# Recognizing the Acidic and Aromatic Loops of Flavodoxin

The binding site considered here, on a flavodoxin from Lactobacillaceae, poses a problem of mixed chemistry. Exposed aromatic rings lie among acidic side chains and loops with accessible backbone. A binder must cover the nonpolar surfaces while offering partners to the polar groups from which it displaces water.

The target sequence is: MKAEIIYASLTGNNEEIAEIIQNQLREHHVDTNFTEIGQADAFDLPVADLIVIVPYTYGEGDLPEEGLDFFDDLQDVNLSGTVFGVAGSGDRWYAEDYCKAVVEFDHQLETTGATQGVQPLFIDLHPEDADEQRLDDFTTSLIKTATQLGV

The starting design is a helical minibinder of 90 residues: NERKKRIRALYRRMFRLLKQIANDPSKAEEIMKEIEKVMKEVEEVSGGEIVYDDEFIKEIREIVEEMKGELKERRKLVHKILRKIVRKKR

Structure prediction before any mutation:
């Protein structure tokens, strides 16, 4: 089982969340690849069993600028047979725009034919111990869904 | 990797200070002095790979002076400033 972990981070919170997910997947013997979104190629994704995207939200609910091409390219990729999950850190100080990028990537991945393995996960600011437990549940759900689909 | 973690913590400290300005712009001068101290720490920890020269600091102060409108507009300026700080190269 192979996972692609793709993150976008501004102050390091989302990179740290992605690192936690990678460690949890590796504890379950999942091979992982770890890529910053500006370096990612959506057309490489069909070789993965699991896809995890961890984006920051910018401005008034905008996507990370470095991820716009990747986001747009997803609409041209067939990911039938893959399982995905989206998690991300936002800041509740931004109110109604909190974690909008997480929602947008989750919806975009649904259009590819991929299977949602877990509900999108929102973390406020820096991940704390309770958030690490929530991420463990997230990771476990991804693996369970992939196993049930025979990936 | 320890250097990267220290710089991230300093970025998060500046983010907290910028939010304080946006919440109460009357404190902008006092808080901006603290941000500049944190910028010097970033320069030192980065070993000179990141430099916040006087022209850059002036640019940031000009954006901070624009924080007069509605809170939603001030929040937008916080992200604008933070992005400039985090992406600054030598």
């Amino acid at each position: 089982m192979k996972a692609e972990i793709i993150y976008a981070s501004l102050t390091g919170n989302n990179e740290e969340i992605a690192e936690i997910i990678q460690n949890q997947l590796r504890e379950h013997h999942v091979d992982t690849n770890f890529t910053e979104i500006g370096q990612a190629d959506a057309f490489d994704l069909p070789v993965a069993d699991l896809i995890v995207i961890v984006p920051y939200t910018y401005g008034e609910g905008d996507l990370p600028e470095e991820g716009l091409d990747f986001f747009d390219d997803l609409q041209d990729v067939n990911l039938s047979g893959t399982v995905f999950g989206v998690a991300g850190s936002g800041d509740r100080w931004y109110a109604e725009d909190y974690c909008k990028a997480v929602v947008e990537f989750d919806h975009q991945l649904e259009t590819t034919g991929a299977t949602q393995g877990v509900q999108p996960l929102f973390i406020d600011l820096h991940p704390e111990d309770a958030d690490e437990q929530r991420l463990d549940d997230f990771t476990t759900s991804l693996i369970k869904t992939a196993t049930q689909l025979g990936v | 990797n320890e250097r990267k973690k220290r710089i991230r913590a300093l970025y998060r400290r500046m983010f907290r200070l910028l939010k304080q300005i946006a919440n109460d712009p009357s404190k902008a001068e006092e808080i901006m002095k603290e941000i500049e101290k944190v910028m010097k720490e970033v320069e030192e920890v980065s070993g000179g790979e990141i430099v916040y020269d006087d022209e850059f600091i002036k640019e940031i102060r000009e954006i901070v002076e624009e924080m007069k409108g509605e809170l939603k507009e001030r929040r937008k300026l916080v992200h604008k400033i933070l992005r400039k700080i985090v992406r600054k190269k030598r």

All structures and binding effects described here are computed and await experimental testing.

The binder presents helices 1 and 4 to the site. Helix 1 runs from target E15 and the L10–G12 loop to target D91 and W93. Helix 4 meets target W93, Y94, Y58 and L10 and reaches the acidic pair E65 and E66. Every substitution is in the binder, and each mutant is compared with its parent, the best design up to that point.

## Polar contacts along both helices

Due to R12->T/N23->W/H79->N, the predicted interaction is undermined. In the parent, binder R12 hydrogen-bonds to the backbone of target T11, binder N23 to target W93, and binder H79 to target Y94 and the G59 backbone. The mutant cannot be placed reliably on the target, so its contacts are unknown, and no single substitution can be blamed.

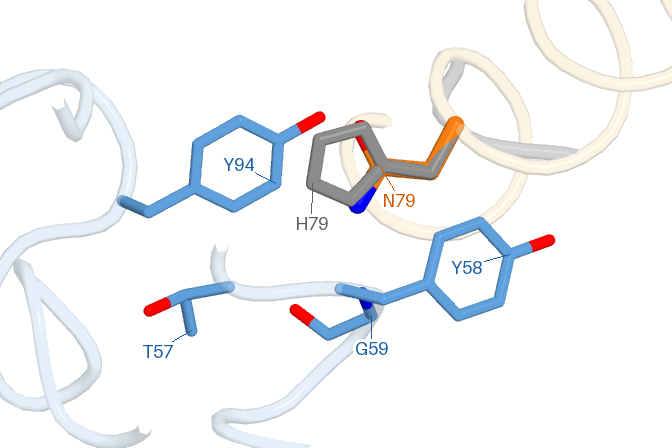
H79->N is overlaid on the parent's pose near target Y58, G59 and Y94, with the old side chain gray, the new one orange and target residues blue. Each close-up shows one of several predicted models, with close polar atoms joined by dashes; the discussion ignores those that don't recur across predictions.

In terms of predicted binding, R12->P/R83->Q/R87->K is a step backward from the parent. Binder R83 and R87 normally form salt bridges with target E65, and R87 also reaches target E66 and Y56. No dependable arrangement emerges for the mutant. Proline may distort helix 1 while the other substitutions disturb the charged contacts, but these effects are not separated.

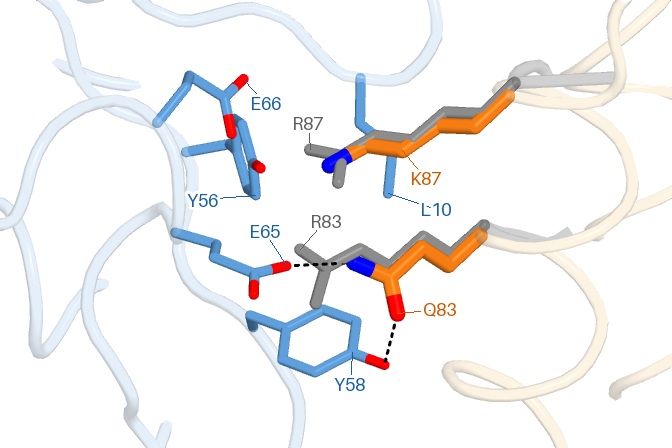
R83->Q and R87->K are shown with target Y56, Y58, E65 and E66.

What R83->Q alone does to modelled binding is essentially nothing. The salt bridge to target E65 disappears, but glutamine stays against target Y58 and forms a hydrogen bond to it. One polar contact plausibly compensates for the other, and the parent keeps R83.

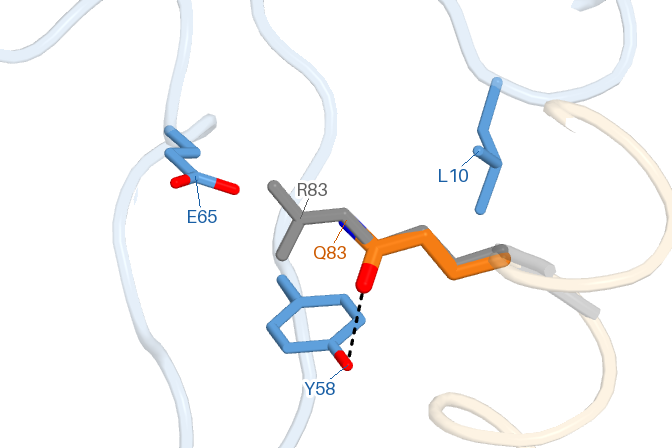
R83->Q is shown with target L10, Y58 and E65.

## Helix 1 opposite target E15

K4->S, when placed in the parent, leaves predicted binding where it was. Lysine near the start of helix 1 pairs with target E15, whereas serine finds no lasting partner. An exposed salt bridge often gains little over hydration of the separate charges, which may explain the indifference. The substitution is not carried forward.

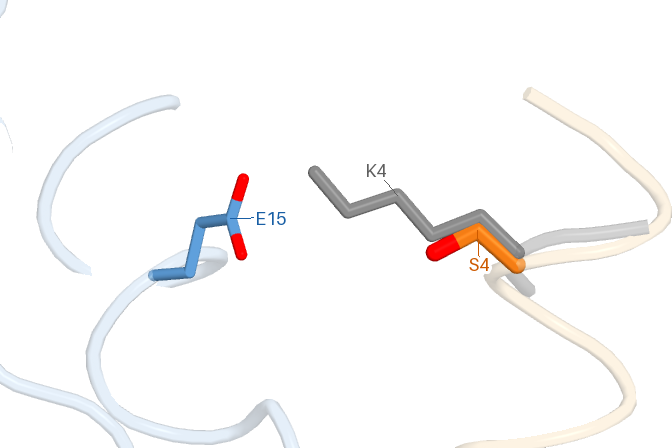
K4->S is shown opposite target E15.

Due to R8->Y, the computed interaction is reinforced. Arginine lies against target G12 and forms a salt bridge with E15. Tyrosine engages that carboxylate through a hydrogen bond and rests against target T11 and G12, while binder R12 also settles against T11. The ring appears to cover the loop better without abandoning the polar partner. This mutant becomes the parent.

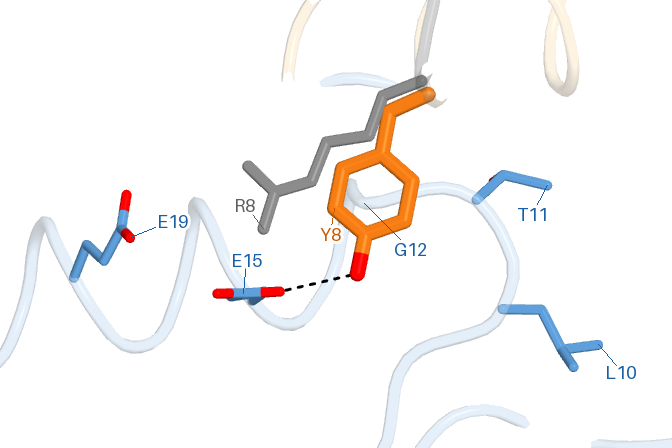
R8->Y is shown with target L10, T11, G12 and E15.

## Around target L10, T11 and W93

For predicted binding, K19->E/L71->P/V86->I is a large step backward. In the parent, binder K19 pairs with target D91 and lies along W93, binder L71 only grazes that tryptophan, and binder V86 contacts target L10. The mutant has no trustworthy bound structure. Charge repulsion from D91 and a proline in helix 4 are both plausible causes.

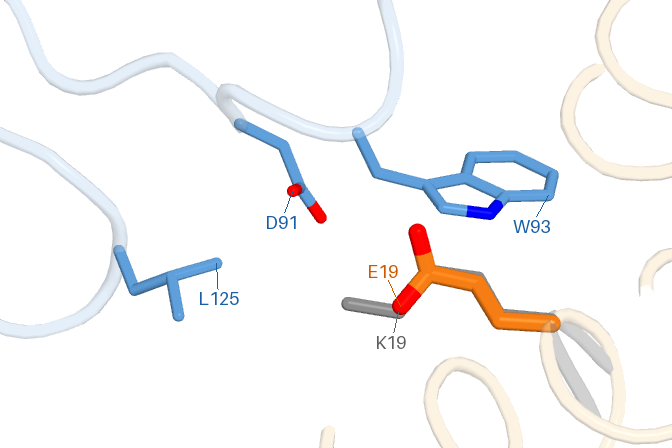
K19->E is overlaid on the parent's pose beside target D91, W93 and L125.

What L82->N does to expected binding is reduce it sharply. The parent's leucine, on helix 4, sits against target T11, and with asparagine the binder's position becomes uncertain. The two side chains are of broadly similar size, so the loss suggests that this location needs a nonpolar surface and cannot repay the cost of dehydrating an amide.

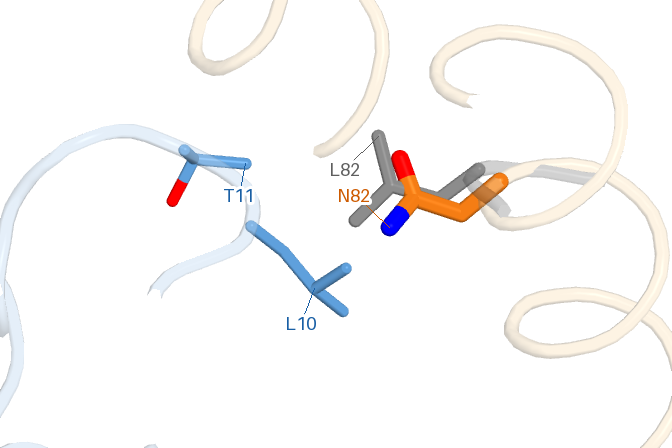
L82->N is shown with target L10 and T11.

K19->F, when placed in the parent, shifts predicted binding very unfavorably. Phenylalanine could in principle contact target W93, but it cannot replace the salt bridge to target D91, and no convincing complex results. Lysine seems suited to this spot because it offers methylene groups to the ring and a charge to the carboxylate.

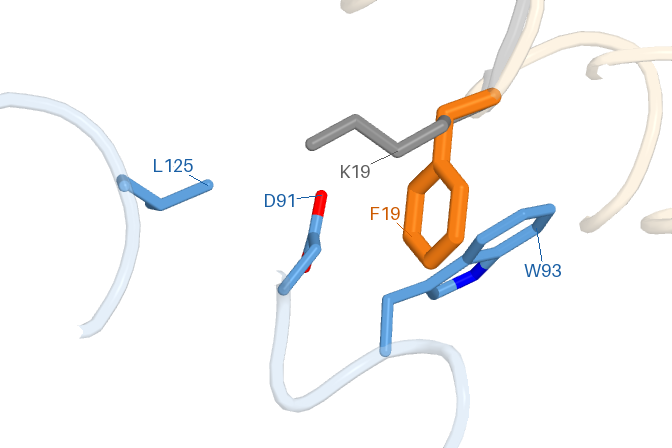
K19->F is overlaid on the parent's pose near target D91, W93 and L125.

Due to Y11->F/K68->D/V86->Y, the modelled interaction is severely undermined. In the parent, binder Y11 touches target T11 and binder V86 touches target L10, while K68, in a binder loop, has no persistent target contact. The mutant's placement is unresolved. A bulky tyrosine may crowd L10, although the lost hydroxyl and the reversed charge could also contribute.

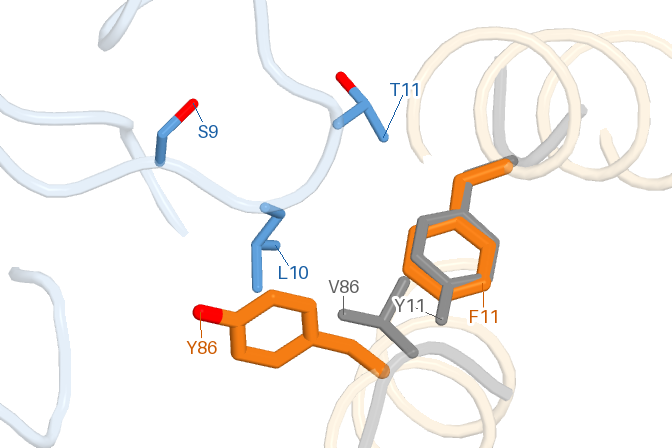
V86->Y and Y11->F are shown with target S9, L10 and T11.

## Helix 4 along the tyrosines and glutamates

In terms of computed binding, K72->R is a step backward from the parent. Either side chain forms a salt bridge with target E96, but the mutant loses a backbone hydrogen bond between binder R75 and target Y94. The larger guanidinium group may displace its neighborhood even though the charge is conserved.

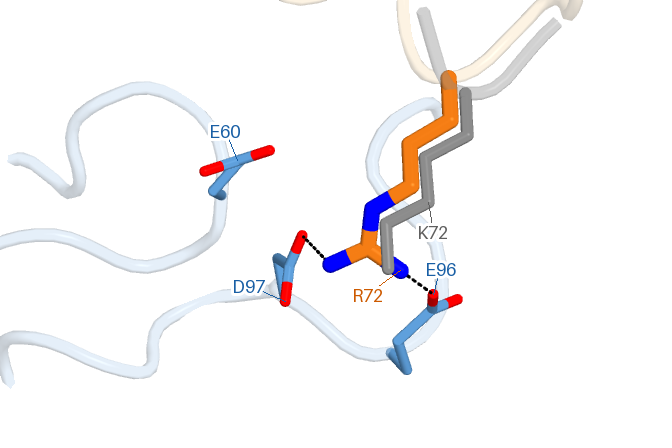
K72->R is shown with target E60, E96 and D97.

What H79->N does to predicted binding is improve it greatly. Asparagine preserves histidine's contacts with target Y58 and Y94, including the hydrogen bond to Y94, but gives up those with target G59. The salt bridge from binder K72 to target E96 and the backbone hydrogen bond from binder R75 to target Y94 also disappear. These contacts do not explain the gain. The mutant, carrying Y8 and N79, becomes the parent.

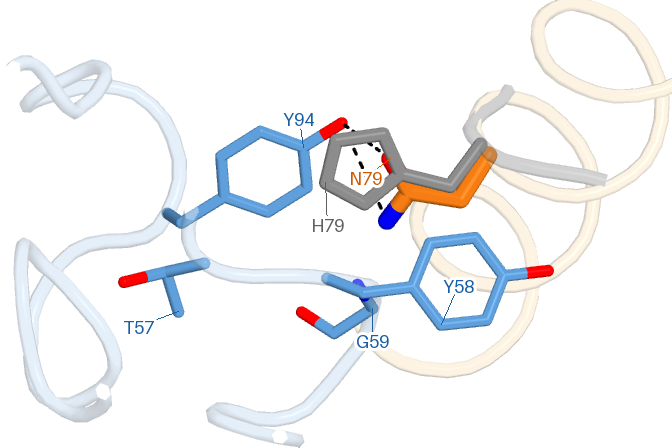
H79->N is shown with target T57, Y58, G59 and Y94.

R83->K, when placed in this parent, shifts modelled binding unfavorably. Here arginine bridges target E65 and E66, hydrogen-bonds to Y56 and leans on Y58. Lysine retains only E65 and Y58 as partners, and a new backbone hydrogen bond between binder N79 and target Y58 does not make up the difference. Since glutamine is tolerated in the starting design, hydrogen-bonding geometry may matter more here than charge alone.

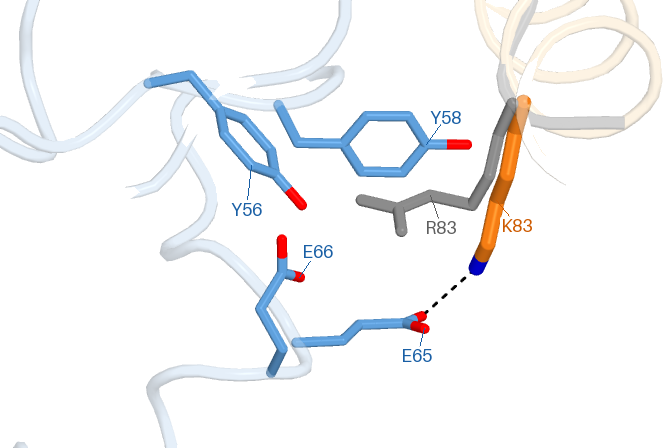
R83->K is shown with target Y56, Y58, E65 and E66.

## The surface around target Y58, D91 and Y94

Due to F15->Y, the predicted interaction is undermined. Phenylalanine on helix 1 rests against target Y94, whereas tyrosine contacts target D91 and hydrogen-bonds to it. In this parent, the new polar contact apparently does not repay the loss of the aromatic one.

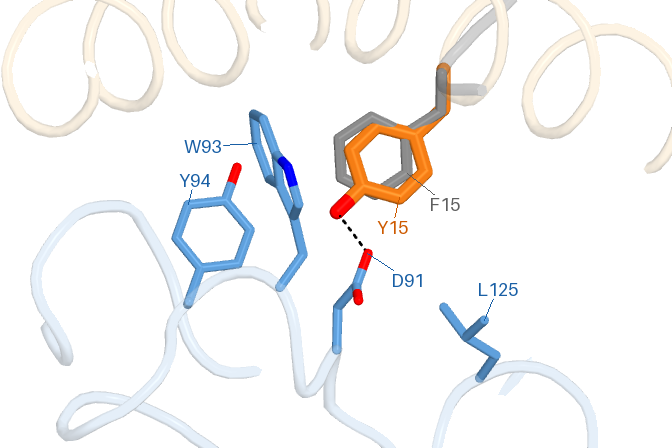
F15->Y is shown with target D91, W93 and Y94.

For expected binding, Y8->R/N79->D/V86->Y is a large step backward, and the mutant cannot be positioned with any assurance. It removes the binder tyrosine that covers target T11 and G12, puts a carboxylate in place of the amide that bonds to target Y94, and adds bulk beside target L10. Any of these could be costly. Both mutants containing V86->Y fare badly, but neither isolates it.

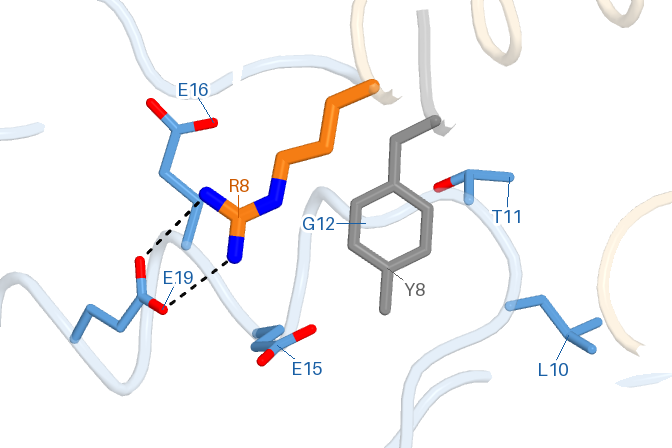
Y8->R is shown with target T11, G12, E15 and neighboring residues.

What F15->Y/R75->K/N79->H does to computed binding is improve it. Binder Y15 again trades target Y94 for a hydrogen bond to D91, but now also touches target Y58. Binder K75 preserves arginine's contacts with target W93 and Y94 and adds a backbone hydrogen bond to Y94. Binder H79 lies against target Y58 and G59, giving up asparagine's contacts with Y94, and binder R83 leaves Y58.

Tyrosine 15 and histidine 79 are each the poorer choice in the earlier single comparisons, so the substitutions appear to depend on one another. All three pass into the new parent.

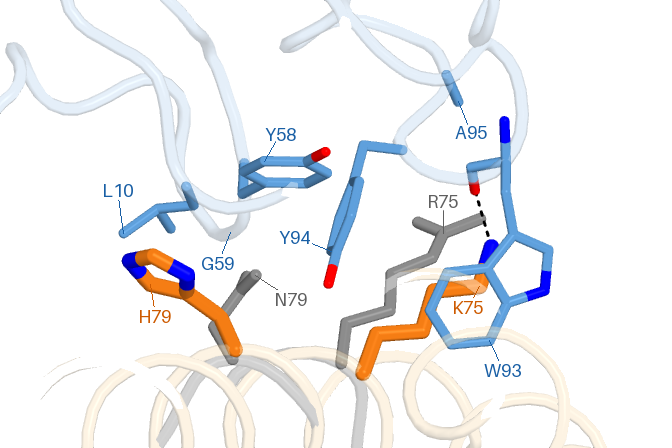
N79->H and R75->K are shown with target Y58, G59, W93 and Y94.

H79->N, when placed in this parent, shifts predicted binding unfavorably. Asparagine gains a hydrogen bond to target Y94 and a backbone hydrogen bond with target Y58, and binder R83 returns to Y58. However, binder Y15 loses its contact with Y58, and binder K75 its backbone hydrogen bond to Y94. The substitution that is strongly favored alongside F15 and R75 is thus disfavored alongside Y15 and K75, perhaps because it unsettles their contacts. The parent keeps H79.

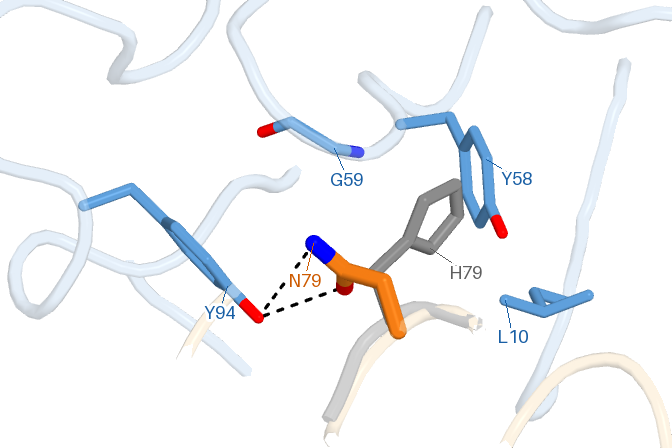
H79->N is shown with target L10, Y58, G59 and Y94.

## The interface as a whole

The best design carries R8->Y/F15->Y/R75->K relative to the start. It is predicted to bind far better than the starting design, and its interface is modelled with confidence.

Its sequence is: NERKKRIYALYRRMYRLLKQIANDPSKAEEIMKEIEKVMKEVEEVSGGEIVYDDEFIKEIREIVEEMKGELKERKKLVHKILRKIVRKKR

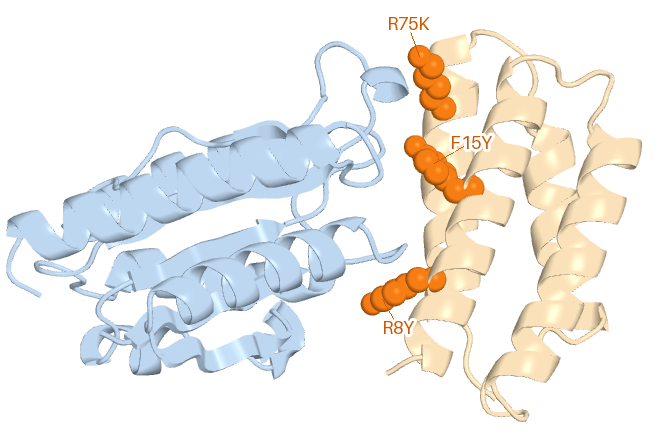
The whole complex is shown with the target pale blue, the binder pale orange and the side chains that differ from the start as orange spheres.

The predictions favor a binder that covers the target's L10–G12 loop with aromatic and aliphatic groups. Tyrosine at binder position 8 does so while bonding to target E15, and leucine at 82 is strongly preferred to asparagine. Binder Y11, R12 and V86 complete this cover, although none is varied alone. At target D91 and W93, lysine at binder position 19 supplies both a charge and a nonpolar stem. Arginines at 83 and 87 meet the target's E65–E66 patch, with glutamine tolerated at 83 in the starting design. Binder positions 15, 75 and 79 are best chosen as a set around target Y58, D91 and Y94: asparagine 79 suits F15 and R75, while histidine 79 with Y15 and K75 is the most favored combination.

The predictions disfavor an amide at 82, phenylalanine at 19, and even the charge-conserving K72->R and R83->K. Helical prolines, added acidic residues and a large ring at 86 also warrant caution, though the evidence comes only from combined substitutions. Positive charge is not uniformly valuable against this acidic surface: it is dispensable at position 4 and bettered at position 8 by a side chain that combines loop coverage with a hydrogen bond.